# Shaping a minibinder against a mycobacterial DUF5642 protein

The surface covered by the binder combined a β-sheet face, the helices beside it and a short stretch near the target's N-terminus, mixing hydrophobic patches with charged side chains. The target was a DUF5642 domain-containing protein from Mycobacterium, and the binder was an 88-residue helical miniprotein. All structures and binding effects described here were computed, not measured.

Target sequence: MNTWDRAAVTLLLGATVASGLAGCGSGGKSATQSSSSTSTSELPGGFDISRIDQVGLKLPPENEATPIPHTTVNQDEADHLAGMRKEFVYDPPQCGALLSKSTHLVAGSQVQGVAVRKPQEIVIMAVEAPAPVTDPPEVAGCDRVTFTVPDKLKGTADRIPGPPIAGVKTTGTKTHINLTTPQGPKVEDETTFRAELSDRVEIAVGGKADPARLEDLLNQAVVAVRGH

Starting binder: MRSLEEAFRELERRLAESFAGDPDSIEEVIEEVLDELIDDGFITSPDDAEAVKARILAFLALPFYAGIPRFRRLFRILHRVVERRLRR

Folding the sequences together gives this model.
Amino acid sequence: MNTWDRAAVTLLLGATVASGLAGCGSGGKSATQSSSSTSTSELPGGFDISRIDQVGLKLPPENEATPIPHTTVNQDEADHLAGMRKEFVYDPPQCGALLSKSTHLVAGSQVQGVAVRKPQEIVIMAVEAPAPVTDPPEVAGCDRVTFTVPDKLKGTADRIPGPPIAGVKTTGTKTHINLTTPQGPKVEDETTFRAELSDRVEIAVGGKADPARLEDLLNQAVVAVRGH
Amino acid sequence: MRSLEEAFRELERRLAESFAGDPDSIEEVIEEVLDELIDDGFITSPDDAEAVKARILAFLALPFYAGIPRFRRLFRILHRVVERRLRR
Repeated sequence: MNTWDRAAVTLLLGATVASGLAGCGSGGKSATQSSSSTSTSELPGGFDISRIDQVGLKLPPENEATPIPHTTVNQDEADHLAGMRKEFVYDPPQCGALLSKSTHLVAGSQVQGVAVRKPQEIVIMAVEAPAPVTDPPEVAGCDRVTFTVPDKLKGTADRIPGPPIAGVKTTGTKTHINLTTPQGPKVEDETTFRAELSDRVEIAVGGKADPARLEDLLNQAVVAVRGH
Repeated sequence: MRSLEEAFRELERRLAESFAGDPDSIEEVIEEVLDELIDDGFITSPDDAEAVKARILAFLALPFYAGIPRFRRLFRILHRVVERRLRR
């Protein structure tokens, strides 16, 4: 732990109300108060998103993994994300919610993860919603969706099977994106796998890496967060 | 002199206001914030630089989780700016 990590936690004091009360109960209420992520220690199944750090610690140094520190999504961030989603035009138009399937990422959600830089960029991220979330209903015809943000990007997303993980619902998406930039057009390809551990806890792994590696990292993240 | 905590709240506010904008505007915001942190004496060691990078990564990871593709490009911008400003 370094000076900046302590300062960053303090800056997110918007979530401190919960920590103050958690520290008060019988001193050893959880005995696991090591957890500013105590919200996960109170969930059925004992999920703890802070254990996502274990995935990064096992990576070889040449991967240049960087922790994505624990933070709480504030209302301004949530509002901004919602605004960005509204910029997207989808075809079929009913499929937008399925592409932006991050129902766990709302104001008050706790997040933590690992960013891998090499040999290719991968992001591994766990999210705990402040309350149970409901998946959007399934919509027919959304196995392939085209999306556009005018003057900025155009792309396609294809639904793919998520890896089998016992007791965990998984999904996958392959995305091909053409970005308009001042330096000219750029193409981005990404595969993302998501694992829903509960109606409050979800994990995503994504990047331009071999799908087999992304699946393996997702499995490691699930094992870390649920403890088995 | 403002605290480091106040500096990061301001960083998050400015980055949130820039998400809908041009990626080059986001690069300018990150550079301005890093320059301010250096000028205010908050970044004086490699550990300080890593902590600032980690905090900005936490904020920029939200669009990734939400499936917004601009994050990966911005993630590369962050690494480039941090190396340019903090490792020269």

Each step mutated the working design, the best binder so far, and was compared with it. Mutations always refer to the binder.

## Helix 1 and the flanks of the site

The first step, R9H/F19H/F42Y, greatly reduced predicted binding, and the variant could not be placed reliably. Binder F19 in helix 1 had rested on target H80 and M84, loop residue F42 had covered target W4, and R9 had only grazed target L11. Making both phenylalanines more polar may have weakened these hydrophobic contacts, although no single mutation could be blamed.

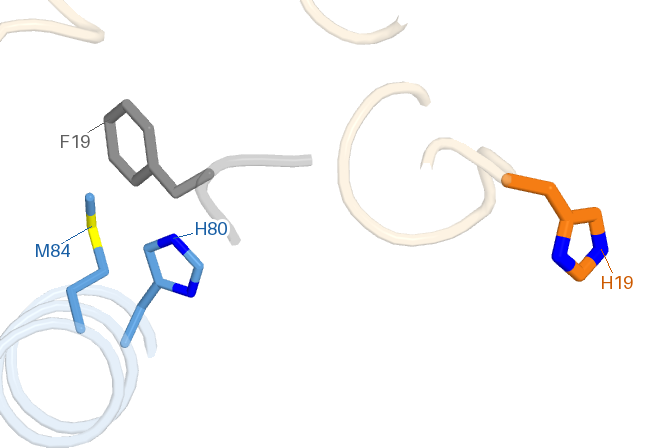
F19H beside target H80 and M84, with the old side chain in gray, the new one in orange and target residues in blue. Each close-up shows one of several predicted models, with close polar atoms joined by dashes; a bond that most other predictions lack is treated as absent in the text.

With R55M/E83D in step 2, predicted binding was again sharply reduced, and no dependable pose emerged. Binder R55 in helix 3 had scarcely reached target P69, while E83 in helix 4 had formed a salt bridge with target R117. The shorter aspartate may have fallen short of that partner, and methionine removed a charge from helix 3.

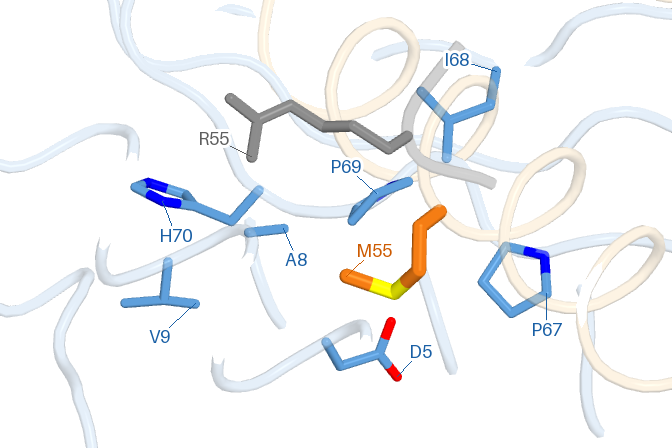
R55M near target D5, I68, P69 and H70.

Step 3 introduced E12F alone, and predicted binding was improved. The glutamate in helix 1 had sat close to the like charge of target E77, whereas phenylalanine packed against target E77, H80, L81 and M84. The gain probably came from exchanging repulsion for nonpolar contact. The pose shifted, bringing binder F19 onto target F88 and breaking the salt bridge from binder R76 to target E188. This variant became the working design.

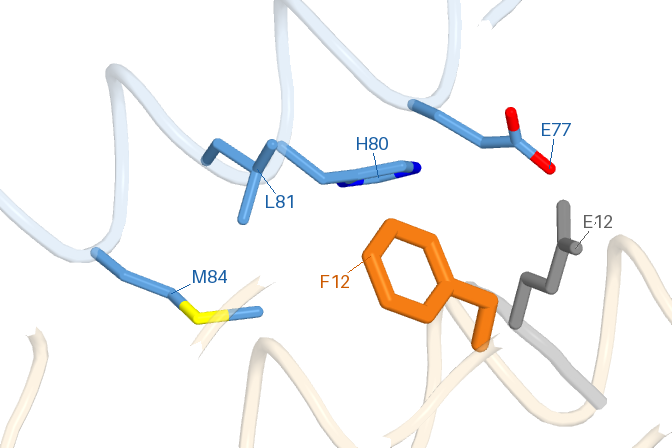
E12F among target E77, H80, L81 and M84.

## The helix 3 core and the rim

D24V/L62N, the fourth step, left predicted binding greatly reduced, with no credible complex. Binder D24 in helix 2 had merely brushed target Q183, but L62 in helix 3 had nestled among target V73, E77, L81 and V111. Placing a polar amide in that largely hydrophobic pocket seemed the likelier cause.

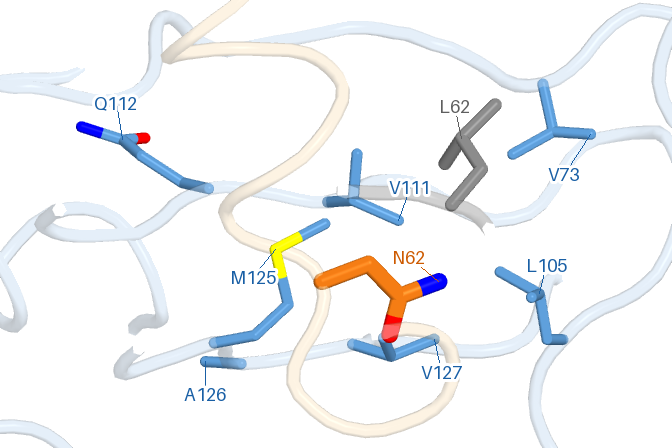
L62N near target V73, L105, V111 and M125.

In step 5, D24E left predicted binding essentially unchanged. The longer side chain reached target Q183 and formed a hydrogen bond, but such a bond at the rim probably gained little over bonding to water. The mutation was not retained.

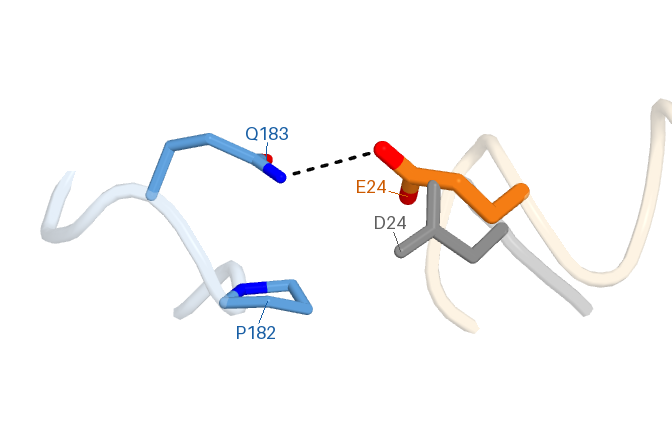
D24E beside target P182 and Q183.

Predicted binding was likewise about the same after L4M in step 6. Methionine lay against target W4 as leucine had, suggesting that either flexible hydrophobic side chain suited this helix 1 position. The working design kept leucine.

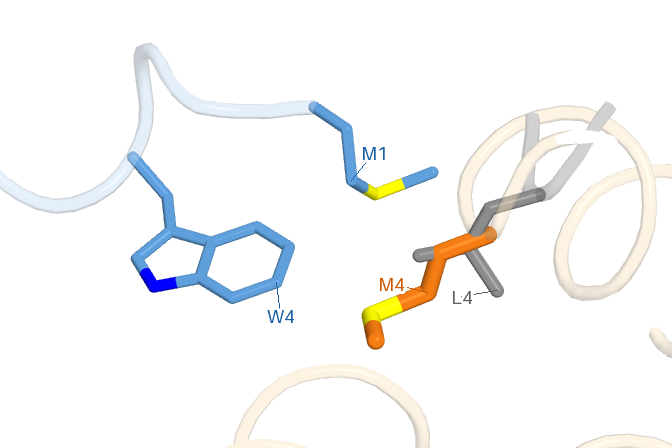
L4M beside target M1 and W4.

## The packing faces of helices 1 and 3

Step 7 combined F12L/A54T and greatly reduced predicted binding, leaving the pose uncertain. Leucine may have covered less of target E77, H80, L81 and M84 than the ring of binder F12 had. Equally, the β-branched threonine may have crowded target P69, against which binder A54 had fitted, or destabilized helix 3.

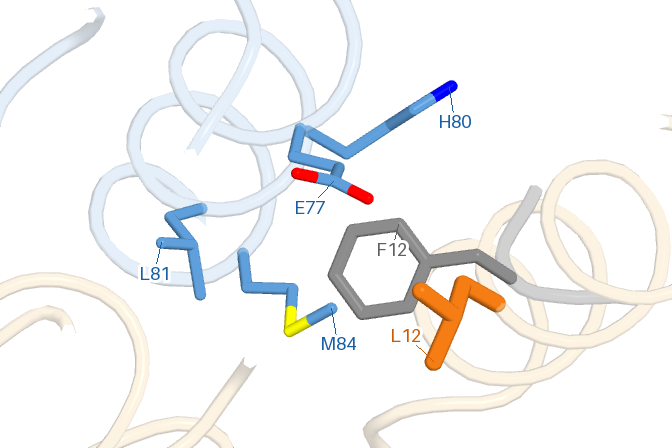
F12L with target E77, H80, L81 and M84.

A20R/G67A followed in step 8, and predicted binding was severely reduced, again without a trustworthy pose. Binder A20 had packed against target V149, K152 and L153, so arginine would have brought a positive charge close to a lysine. Binder G67 had hardly touched target L99 and R194, but the loop after helix 3 may have needed glycine's backbone freedom.

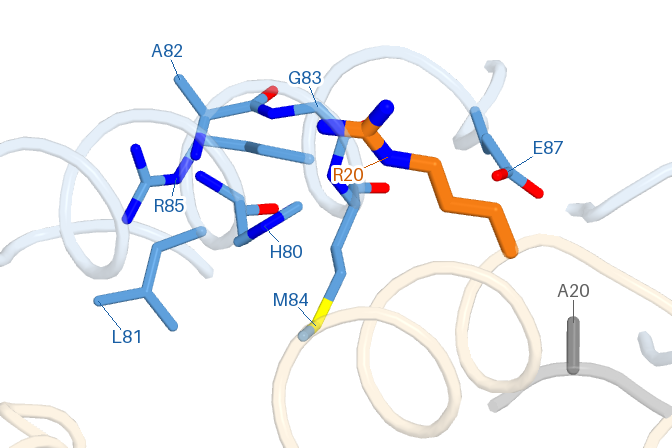
A20R near target H80, M84, R85 and E87.

The ninth step, L4I/F12A/F42L, reduced predicted binding. Binder I4 lost the contact that leucine had made with target W4, and A12 only skimmed target E77 and H80, leaving L81 and M84. Position 42 made no persistent contact before or after. Lost hydrophobic packing along helix 1 plausibly outweighed a new contact between binder A66 and target L81.

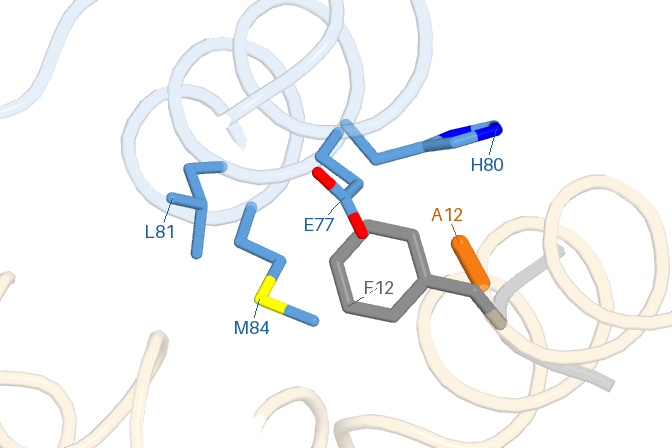
F12A facing target E77, H80, L81 and M84.

For R55L/L57M in step 10, predicted binding was greatly reduced and no reliable placement was found. Binder L57 had packed against target T66 and I68, while R55 had lain at the fringe of target T71 and E77. These modest contacts did not explain so large a loss. Both replacements of R55 had fared badly, hinting that its charge mattered, but neither was tested alone.

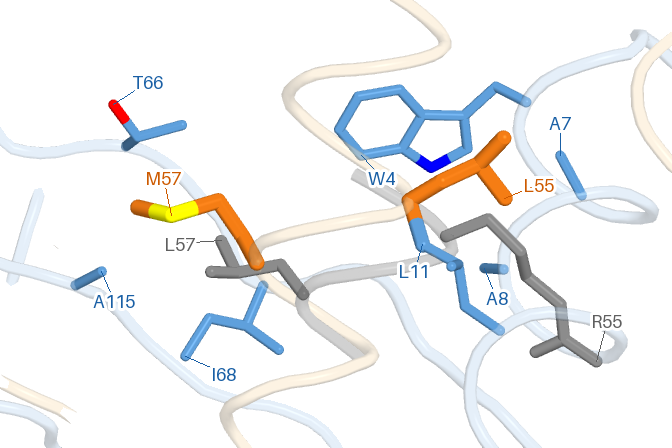
L57M and R55L near target W4, L11, T66, I68 and A115.

## Helix 4, helix 3 and the target's sheet

Step 11 paired D24E/R73L, and predicted binding was improved. Binder E24 made no lasting contact, and L73 in helix 4 still packed against target E188 but gave up the arginine's salt bridge. Nearby, binder F71 gained a backbone hydrogen bond to target E190, and R72 moved against target K208 despite their like charges. Because D24E alone had been neutral, R73L was the probable source of the gain, perhaps by letting helix 4 settle against the sheet. Both mutations were carried forward.

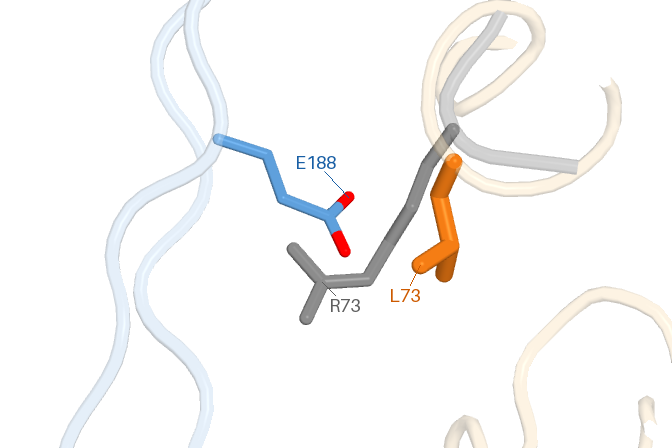
R73L beside target E188.

L57Q/F59W in step 12 greatly reduced predicted binding. Binder Q57 hydrogen-bonded to target T66 but abandoned leucine's packing on target T66, I68 and A115. Binder W59 stayed against target E77 and added a hydrogen bond to it. The pose shifted, and the links from binder R70 to target E188 and from binder F71 to target E190 were lost. The new polar bonds apparently did not repay the disturbance.

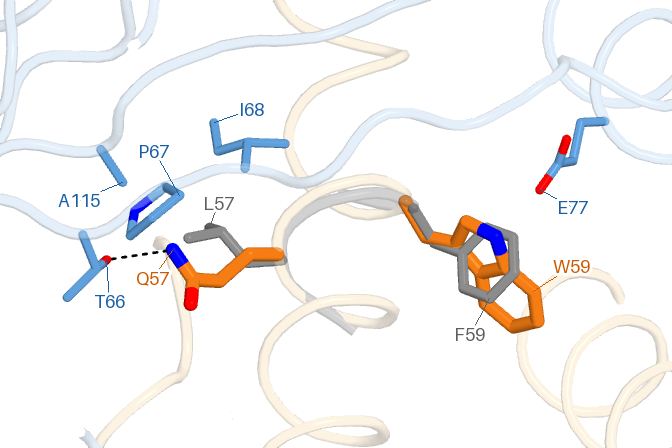
L57Q and F59W with target T66, I68, E77 and A115.

Predicted binding was improved by A20L/D47E/R72A in step 13. Binder L20 moved from alanine's site by target K152 and L153 onto target M84, E87 and F88, keeping V149. Binder A72 retained the backbone hydrogen bond to target E190 and shed the repulsion from target K208, at the cost of a salt bridge with target E121. Position 47 stayed out of contact. Binder Y65 also gained a backbone hydrogen bond to target S102, while F12 left target L81. Added hydrophobic bulk and charge relief could each have helped, and all three mutations entered the working design.

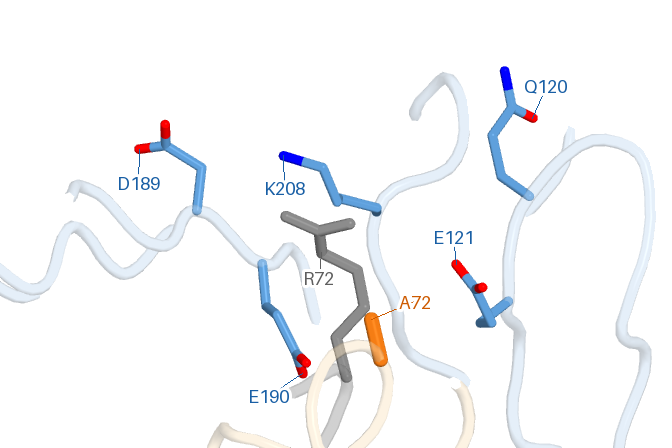
R72A among target E121, E190 and K208.

## The turn between helices 3 and 4

Step 14 made P63M/I68L, which improved predicted binding. Binder M63 packed against target L81 and M84 as proline had, and binder L68 kept target M84 but lost F88. These local contacts offered little explanation. Elsewhere, binder A61 reached target I68, L62 reached target M125, and R70 gained a backbone hydrogen bond to target E190. Removing a proline from helix 3 may have let the segment seat more closely. The pair was adopted.

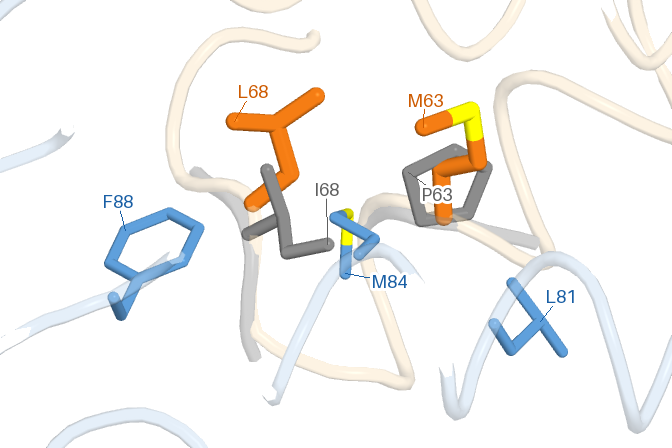
P63M and I68L with target L81, M84 and F88.

After A66L/F75Y in step 15, predicted binding was effectively unchanged. Binder L66 preserved the contact with target L81 and the backbone hydrogen bond to target S100, and also reached target S102 and L105. Binder Y75 lay on target A115, R117 and E121 just as phenylalanine had. Lost contacts, including binder L62 with target E77, may have offset the extra packing. Neither mutation was kept.

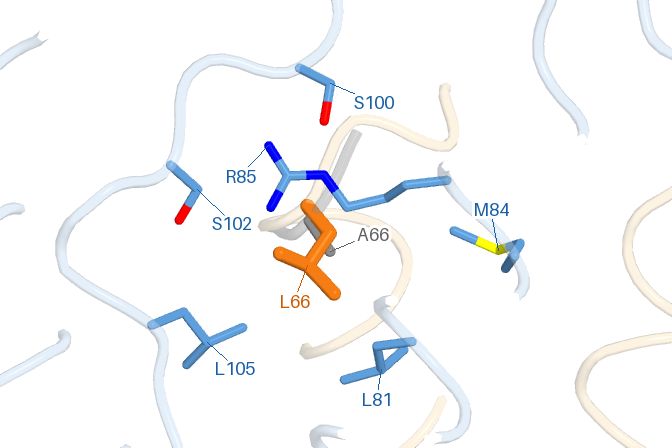
A66L near target L81, S100, S102 and L105.

## What the target favors

The best design was that of step 14, carrying E12F/A20L/D24E/D47E/P63M/I68L/R72A/R73L, and its predicted binding was greatly improved over the start.

Final binder: MRSLEEAFRELFRRLAESFLGDPESIEEVIEEVLDELIDDGFITSPEDAEAVKARILAFLALMFYAGLPRFALLFRILHRVVERRLRR

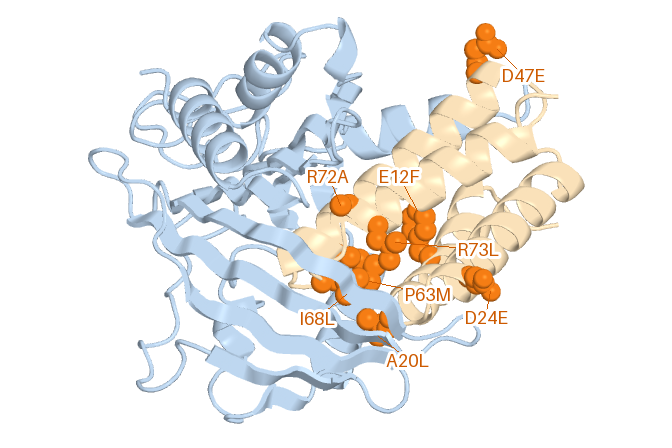
The final complex, with the target in pale blue, the binder in pale orange and side chains that differ from the start as orange spheres.

The predictions favored a hydrophobic helix 3 at the center. Binder L57 covered target I68 and A115, L62 filled the pocket by target L81, V111 and M125, and F64 and Y65 lay on the sheet, with Y65 hydrogen-bonding to target S102 and E202. Nonpolar side chains at binder positions 20, 63 and 68 covered target M84, while L4 and F8 enclosed target W4. Phenylalanine was preferred at position 12, although it was no longer a steady contact in the final model.

Around this core, the modelled interface relied on backbone hydrogen bonds from binder residues 70 to 72 to target E190, and on salt bridges from binder R9, R55, R70 and R76 to target D76, E77, E188 and E121, respectively. Uncharged residues were favored at positions 72 and 73.

The predictions argued against like charges near target E77, K152 or K208, polar replacements for binder L57 or L62, and removal of binder R55, though most of this evidence came from combined mutations. They also suggested that an extra hydrogen bond was worth little at the rim, and could not make up for disturbed packing in the core.